# Mutating a Nanobody Paratope against an S4 Domain Protein

## The chemical problem of the site

The target is an RNA-binding S4 domain-containing protein from Roseobacteraceae, and the binder is a nanobody (VHH). The targeted surface is chemically mixed. Strands offer greasy side chains next to acidic ones, while the surrounding loops add several arginines, a cysteine and flexible glycines. A binder therefore has to bury hydrophobic surface and answer exposed charge within the same small footprint.

Every judgement of binding below rests on a computed rating of a modelled interface; structures and outcomes alike are predictions, and nothing here is measured. Residues are numbered sequentially along each chain.

Target sequence: MTDSSGIPSMRIDKWLWHARFFKTRGRASEIAGSGGLRVNGARISKPAHLVRVGDVLTFQQERQTRIVEITRMTERRGPAPEAQSAYIDCSPEPVHDPGAPQSLPGRPDKKQRRQARQSGLGRLE

Starting design: QVQLVESGGGLVQAGDSLTLSCAASGRTSSIHRMGWFRQHPGKEREFVASILSSDGITYYADSVKGRFTISRDDVKNMVYLQMNSLKPEDTAVYYCAAIALREGYTVRKATLYWGQGTQVTVSS

A model of the two together, with the target as the first chain:
Amino acid sequence: MTDSSGIPSMRIDKWLWHARFFKTRGRASEIAGSGGLRVNGARISKPAHLVRVGDVLTFQQERQTRIVEITRMTERRGPAPEAQSAYIDCSPEPVHDPGAPQSLPGRPDKKQRRQARQSGLGRLE
Amino acid sequence: QVQLVESGGGLVQAGDSLTLSCAASGRTSSIHRMGWFRQHPGKEREFVASILSSDGITYYADSVKGRFTISRDDVKNMVYLQMNSLKPEDTAVYYCAAIALREGYTVRKATLYWGQGTQVTVSS
Repeated sequence: MTDSSGIPSMRIDKWLWHARFFKTRGRASEIAGSGGLRVNGARISKPAHLVRVGDVLTFQQERQTRIVEITRMTERRGPAPEAQSAYIDCSPEPVHDPGAPQSLPGRPDKKQRRQARQSGLGRLE
Repeated sequence: QVQLVESGGGLVQAGDSLTLSCAASGRTSSIHRMGWFRQHPGKEREFVASILSSDGITYYADSVKGRFTISRDDVKNMVYLQMNSLKPEDTAVYYCAAIALREGYTVRKATLYWGQGTQVTVSS
């Protein structure tokens, strides 16, 4: 699949499904058509919107903001390692409430700046 | 752990040319891609151009193809945006951006870095 400039391209809904961001192509199409997905900062509205290697996608997945760079067009929805090879994950780390330290075996992260200075509860770093 | 500093912005007239520069410092060996985005007043940031560190492949937004050229100097860790035939609609704050790979993981992860931006104003 190539665009008029000869650069490989494919439908964004298919790519999202191949890359395993959504379990079904139908769900990927719904998200791509919802207006909540951006390609290189520009909102798109069509599941058939063509994407190319080098495009940066921004979208919500299960309440997490995902930012990914496409590094490869895909031939199929393959196993997870294959899917993960098709992109670079530039997504920000999830922001945790500083007042939600991990009281079970989890632990406070490099605590959000505020949490770190309150160390009496856990980690003063 | 990458810092980006843009320079070269200014006020020019329609039809003029201008070259923007972006200097990268810090862990520059981790940079996978550098590029330029711009933000028009009251609008969201939009892609302009980018260049891969590995093989120098370039990408351009349709609105700038044929007028803008991105290039790099790997020794100096510099990226340039040559802007020719400028139009008033090119007026924006231009941001340098870099995608830097994080080491030590089997899953390819990266951090997106931004510069502070440089104003380009094109008067008619």

In the starting model, binder Arg33 (CDR1) forms a salt bridge with target Glu69 and lies against target Gly54. The long CDR3 covers the neighboring strand: Leu101 and Arg108 rest on target Ile88, Ile99 and Ala110 meet target Cys90, and the backbones of Arg108 and Ala110 hydrogen-bond to target Asp89. At the edges, binder Arg102 pairs with target Glu93, and framework Glu44 pairs with target Arg38. Each design below is compared with the current lead, the best design up to that point.

## R33I and A110G

The first design carries two mutations. R33I replaces the CDR1 arginine that pairs with target Glu69 and touches Gly54. A110G trims a CDR3 alanine that contacts target Cys90 and bonds through its backbone to Asp89.

Computed binding goes down, and the starting design remains the lead. Ile33 still touches Glu69, but without a salt bridge; Gly110 keeps the backbone bond and loses the Cys90 contact. The salt bridge between binder Arg102 and target Glu93 also disappears. An uncharged side chain facing a glutamate is a plausible cause, though the pair cannot be separated.

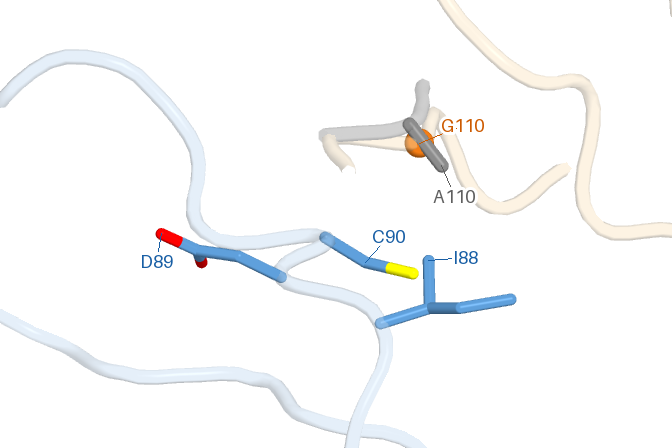
Close-up of A110G, with the old residue in gray, the new one in orange and the target's Ile88, Asp89 and Cys90 in blue. Throughout, dashed lines are the polar contacts of just the one model drawn; the discussion ignores those that don't recur across predictions.

## L112I

Position 112 lies near the end of CDR3. In the lead, Leu112 makes no steady contact with the target, and the mutation exchanges it for its isomer, isoleucine.

The change is predicted to stabilize the complex, and L112I is carried forward. Ile112 now rests on target Ile67 and Cys90 in a slightly different pose. Since the two side chains are equal in size and differ only in branching, shape probably matters here more than added hydrophobicity.

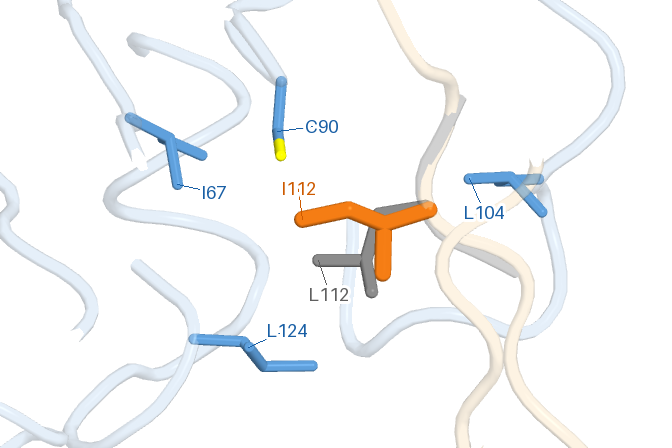
Close-up of L112I, with the target's Ile67, Cys90, Leu104 and Leu124.

## L52Y

Leu52, in CDR2, only grazes target Glu69. The mutation puts a tyrosine in its place, adding an aromatic ring and a hydroxyl group.

This design is computed to be favorable and becomes the current lead. Tyr52 hydrogen-bonds to Glu69, something a leucine side chain cannot do, which likely explains the gain. It comes even though binder Tyr59 gives up its contact with target Gly54 as the pose shifts.

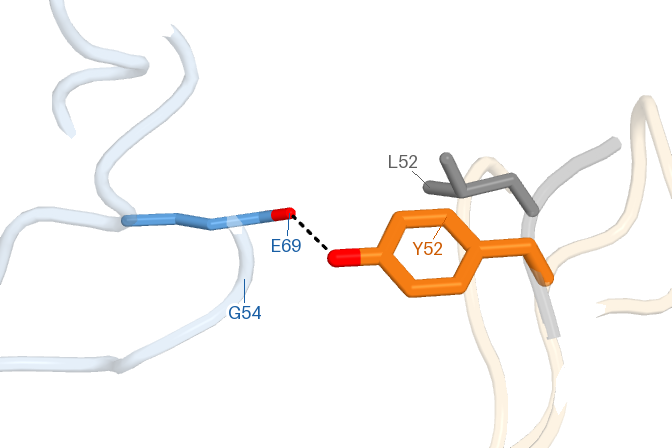
Close-up of L52Y, with the target's Gly54 and Glu69.

## I112F

The next mutation returns to position 112, where Ile112 of the lead sits on target Cys90. Phenylalanine keeps the side chain hydrophobic but makes it larger and flat.

Computed binding goes down, so Ile112 stays. Phe112 still contacts Cys90, which means the listed contacts do not explain the loss. The bulkier ring may simply suit this spot less well.

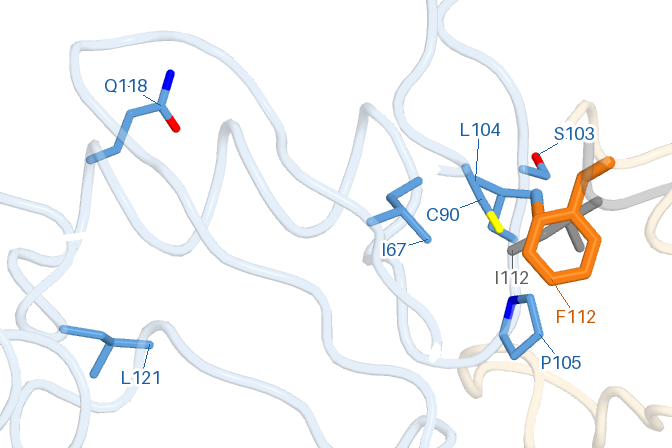
Close-up of I112F, with the target's Ile67, Cys90, Ser103, Leu104, Pro105, Gln118 and Leu121.

## I99L and I112L

Two CDR3 isoleucines, both resting on target Cys90, become leucines in one design: I99L and I112L.

The pair is predicted to destabilize the complex strongly, and the lead is unchanged. Leu99 holds on to Cys90, whereas Leu112 leaves it and only brushes target Ser119 and Leu121. Losing the 112 contact is the likelier problem, but the design does not show how much each mutation contributes.

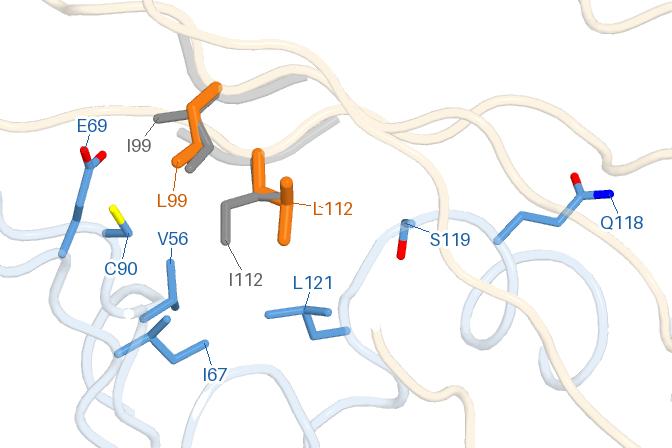
Close-up of I112L and I99L, with the target's Val56, Ile67, Glu69, Cys90, Gln118, Ser119 and Leu121.

## R108L and A110R

Both mutations fall on the stretch of CDR3 that runs beside target Asp89. Arg108 hydrogen-bonds to target Thr71, rests on Ile88 and makes a backbone bond to Asp89; Ala110 makes a second backbone bond to Asp89. R108L removes a charge, and A110R introduces one on a much longer side chain.

The combination is computed to be highly unfavorable and is not kept. The model no longer places the binder reliably, so no new contacts can be read. Bulk at position 110 may crowd the backbone pairing, but the blame cannot be divided between the two.

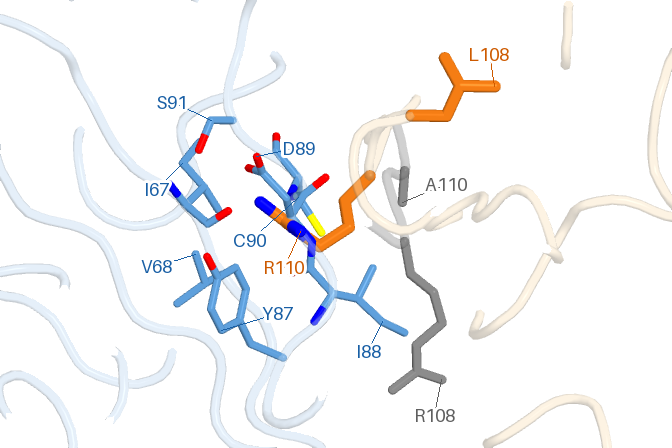
Close-up of A110R and R108L, with the target's Ile67, Val68, Tyr87, Ile88, Asp89, Cys90 and Ser91.

## Y59M and R108N

Tyr59, in CDR2, scarcely reaches target Val53 in the lead. Arg108 has the contacts just described, with Thr71, Ile88 and Asp89. Here Y59M swaps an aromatic ring for a flexible thioether chain, and R108N swaps a long cation for a short, neutral, polar side chain.

Together they raise computed binding, and both are carried forward. Met59 settles on target Gly54, where binder Arg33 gains a contact too. Asn108 gives up Thr71 but keeps Ile88 and the backbone bond to Asp89. The flexible methionine may fit more easily against the glycine, yet the gain belongs to the pair.

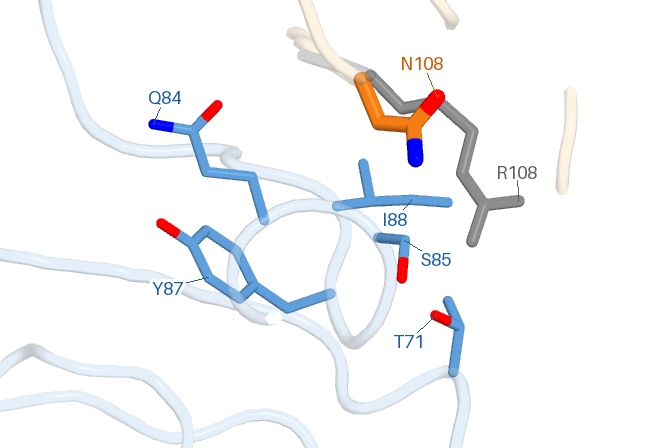
Close-up of R108N, with the target's Thr71, Gln84, Ser85, Tyr87 and Ile88.

## I99F and N108T

This design enlarges one CDR3 residue and alters the polar group of another. Ile99 rests on target Cys90; Asn108 touches target Ile88 and bonds through its backbone to Asp89.

Predicted binding is essentially unchanged, and the lead stands. Phe99 reaches target Val56 as well as Cys90, while Thr108 reproduces both contacts of Asn108. The additional hydrophobic contact brings no visible benefit.

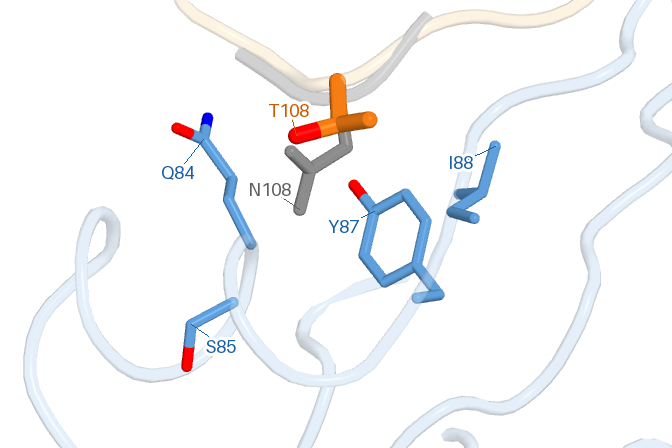
Close-up of N108T, with the target's Gln84, Ser85, Tyr87 and Ile88.

## I99F

The same phenylalanine is now examined alone, replacing the Ile99 that sits on target Cys90.

Computed binding stays level, and Ile99 is retained. Phe99 again spans Val56 and Cys90, but the salt bridge between binder Glu44 and target Arg38 is absent from this model. The new contact and the lost one may offset each other, although the records of contact alone cannot establish that.

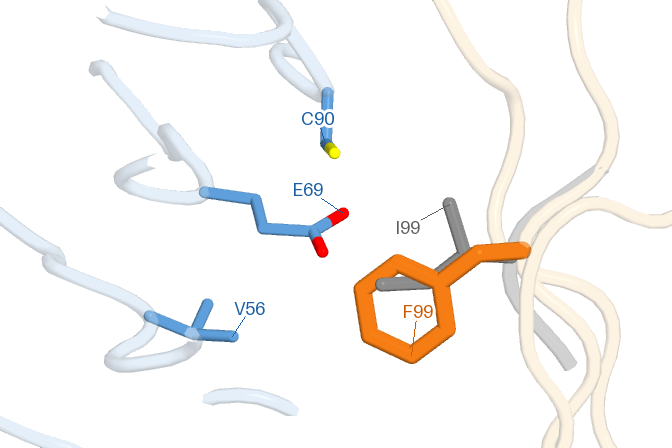
Close-up of I99F, with the target's Val56, Glu69 and Cys90.

## N108T

Threonine at 108 is likewise taken alone, in place of the asparagine that touches target Ile88 and backbone-bonds to Asp89.

The complex is predicted to be neither stabilized nor destabilized, and Asn108 remains. Thr108 makes the same two contacts. Both side chains are small and polar, which fits their apparent equivalence.

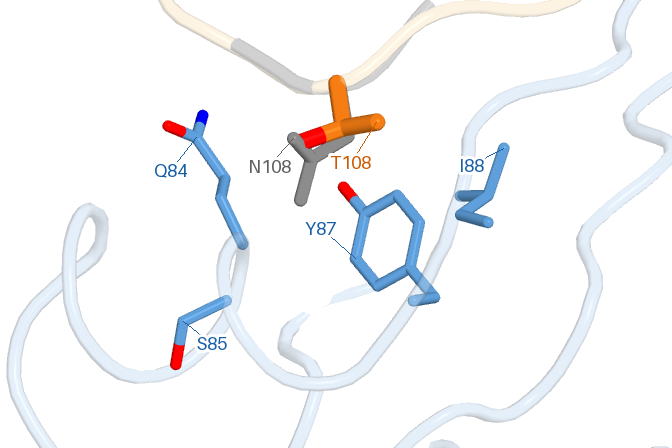
Close-up of N108T, with the target's Gln84, Ser85, Tyr87 and Ile88.

## N108K and K109D

Two adjacent CDR3 residues change together. Asn108 has the contacts with Ile88 and Asp89 already described, and Lys109 lies just within reach of the same two target residues. N108K adds a positive charge, while K109D turns a positive charge into a negative one.

Computed binding falls steeply, and neither mutation is kept. No dependable pose emerges from which to read contacts. An aspartate introduced near target Asp89 could be repelled, but the contribution of Lys108 remains unresolved.

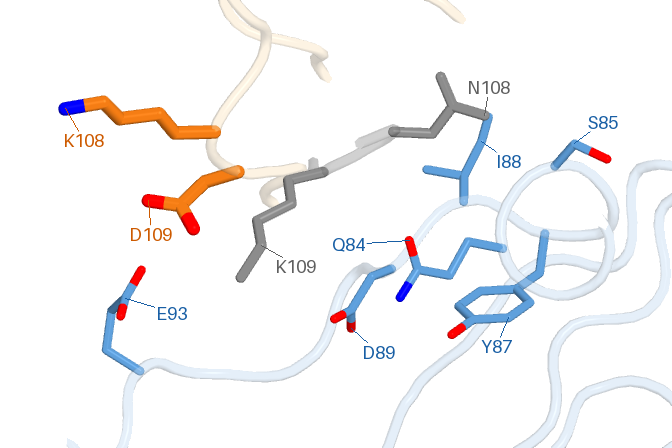
Close-up of N108K and K109D, with the target's Gln84, Ser85, Tyr87, Ile88, Asp89 and Glu93.

## V107I

Val107, in CDR3, rests on target Gln84. The mutation lengthens this branched aliphatic side chain by one carbon.

No real change in computed binding follows, and Val107 stays in the lead. Ile107 has no steady target contact, and in the shifted pose Arg33 loses its contact with Gly54 and Asn108 its contact with Ile88. Why these losses cost so little is not clear from the contacts.

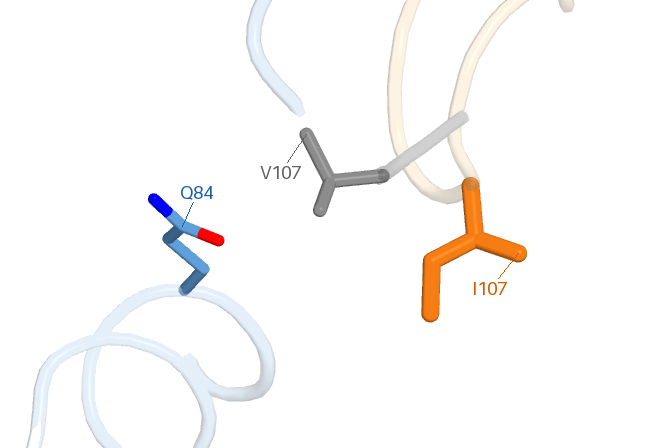
Close-up of V107I, with the target's Gln84.

## R33M

In the current lead, Arg33 does more than in the starting model: its side chain hydrogen-bonds to the backbone of target Gly54, and it still forms the salt bridge with Glu69. Methionine offers a long, flexible side chain with no charge.

The mutation is predicted to destabilize the complex severely, and Arg33 is retained. The model gives no trustworthy placement. Loss of the positive charge opposite Glu69 is the simplest explanation.

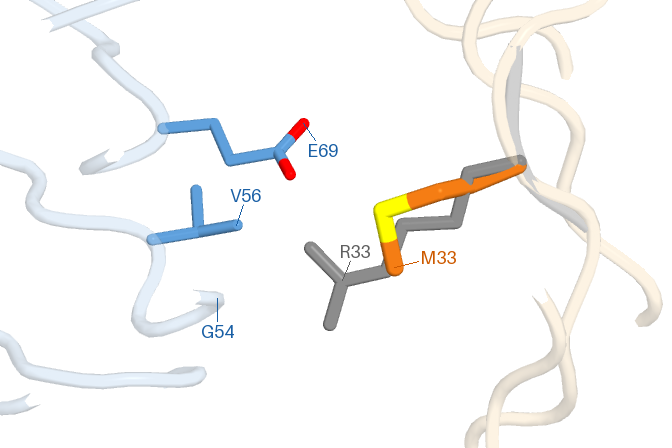
Close-up of R33M, with the target's Gly54, Val56 and Glu69.

## A110P

Ala110 engages target Asp89 through its backbone, and here it is replaced by proline.

This is computed to be strongly unfavorable, and the alanine stays. The pose is no longer reliable. Proline is rigid and lacks the backbone hydrogen that other residues carry, so it is probably a poor choice where the backbone itself makes the contact.

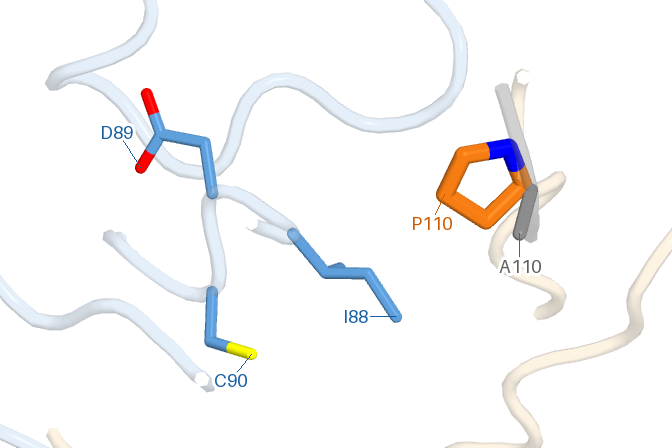
Close-up of A110P, with the target's Ile88, Asp89 and Cys90.

## I99F and T106G

Phenylalanine at 99, over target Cys90, is combined with T106G, a CDR3 mutation at a position with no steady target contact.

Computed binding holds steady, and the lead is unchanged. Phe99 touches Val56 and Cys90 as before, while Gly106 barely meets target Gln84. Since Thr106 contributes no lasting contact, its removal would be expected to matter little.

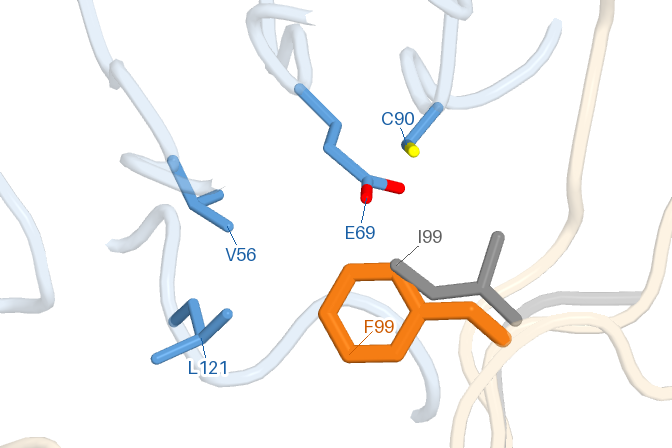
Close-up of I99F, with the target's Val56, Glu69, Cys90 and Leu121.

## R33N

Asparagine now takes the place of Arg33, with its bonds to target Gly54 and Glu69. It is polar but shorter and uncharged.

Computed binding drops sharply, and Arg33 remains. Asn33 keeps only a glancing contact with Glu69. Polarity alone does not seem to replace the reach and charge of arginine.

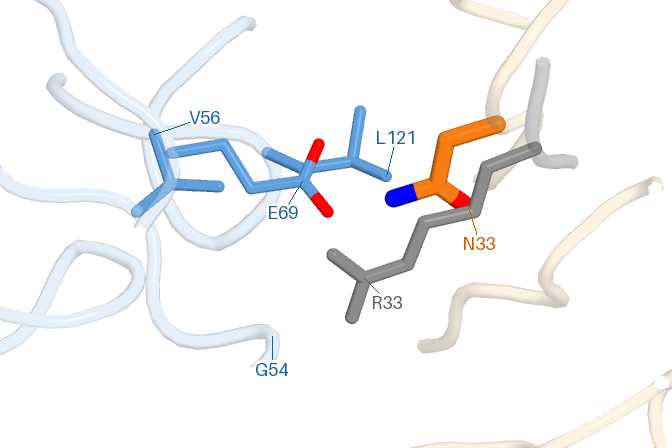
Close-up of R33N, with the target's Gly54, Val56, Glu69 and Leu121.

## I99T

Threonine replaces Ile99 on target Cys90, keeping a branched side chain but making it smaller and more polar.

The design is computed to be unfavorable, and Ile99 is kept. Thr99 has only a faint contact with Cys90, consistent with a need for more hydrophobic surface.

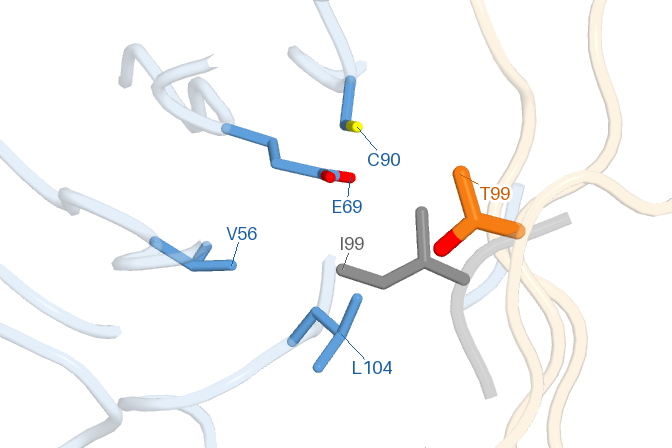
Close-up of I99T, with the target's Val56, Glu69, Cys90 and Leu104.

## I112S

Ile112, which touches target Cys90 and Ser119 in the lead, becomes serine, a small polar residue.

The complex is predicted to be greatly destabilized, and the mutation is rejected. No confident arrangement of the interface remains. Serine probably supplies too little hydrophobic surface for this position.

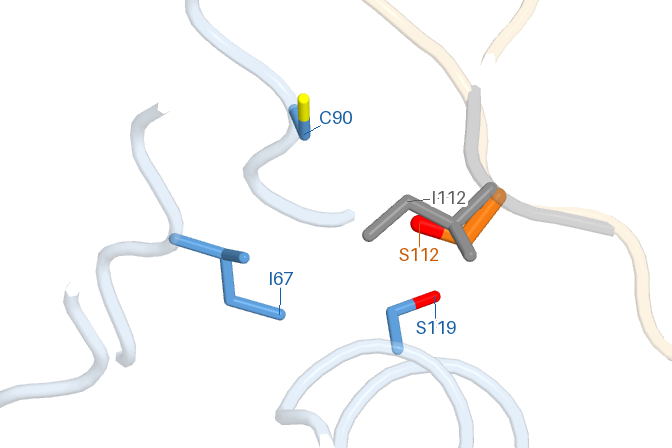
Close-up of I112S, with the target's Ile67, Cys90 and Ser119.

## The resulting design

The best design overall is the lead established by Y59M and R108N, which also carries L112I and L52Y. Its computed binding is far above that of the starting design, and its predicted interface is a confident one.

Final design: QVQLVESGGGLVQAGDSLTLSCAASGRTSSIHRMGWFRQHPGKEREFVASIYSSDGITMYADSVKGRFTISRDDVKNMVYLQMNSLKPEDTAVYYCAAIALREGYTVNKATIYWGQGTQVTVSS

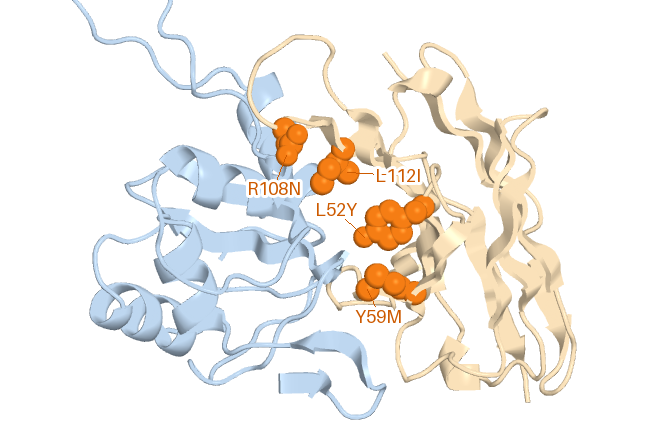
The whole final complex, with the target in pale blue, the binder in pale orange and the side chains that differ from the start as orange spheres.

## What this target wants from a binder

The predictions favor a positive charge in CDR1 facing target Glu69 and Gly54. Arg33 fills that role, and both single replacements, methionine and asparagine, are computed to be much worse. Tyrosine at 52 adds a hydrogen bond to the same glutamate.

In CDR3, the surface around target Cys90 favors hydrophobic side chains of suitable shape. At 112, isoleucine is preferred: phenylalanine and serine each lower computed binding, as does leucine when paired with I99L. Position 99 accepts isoleucine or phenylalanine equally, but not the smaller, more polar threonine.

Beside target Asp89, the binder's backbone is what makes the bonds. Alanine suits 110, and proline is best avoided; glycine and arginine also fare poorly there, though only in combination with other mutations. At 108, asparagine and threonine are interchangeable, while the advantage of asparagine over arginine cannot be separated from Y59M. Adding an acidic residue at 109 looks risky, with the doubt that N108K accompanies it. Position 107 tolerates isoleucine in place of valine, so it appears a less promising place to seek gains.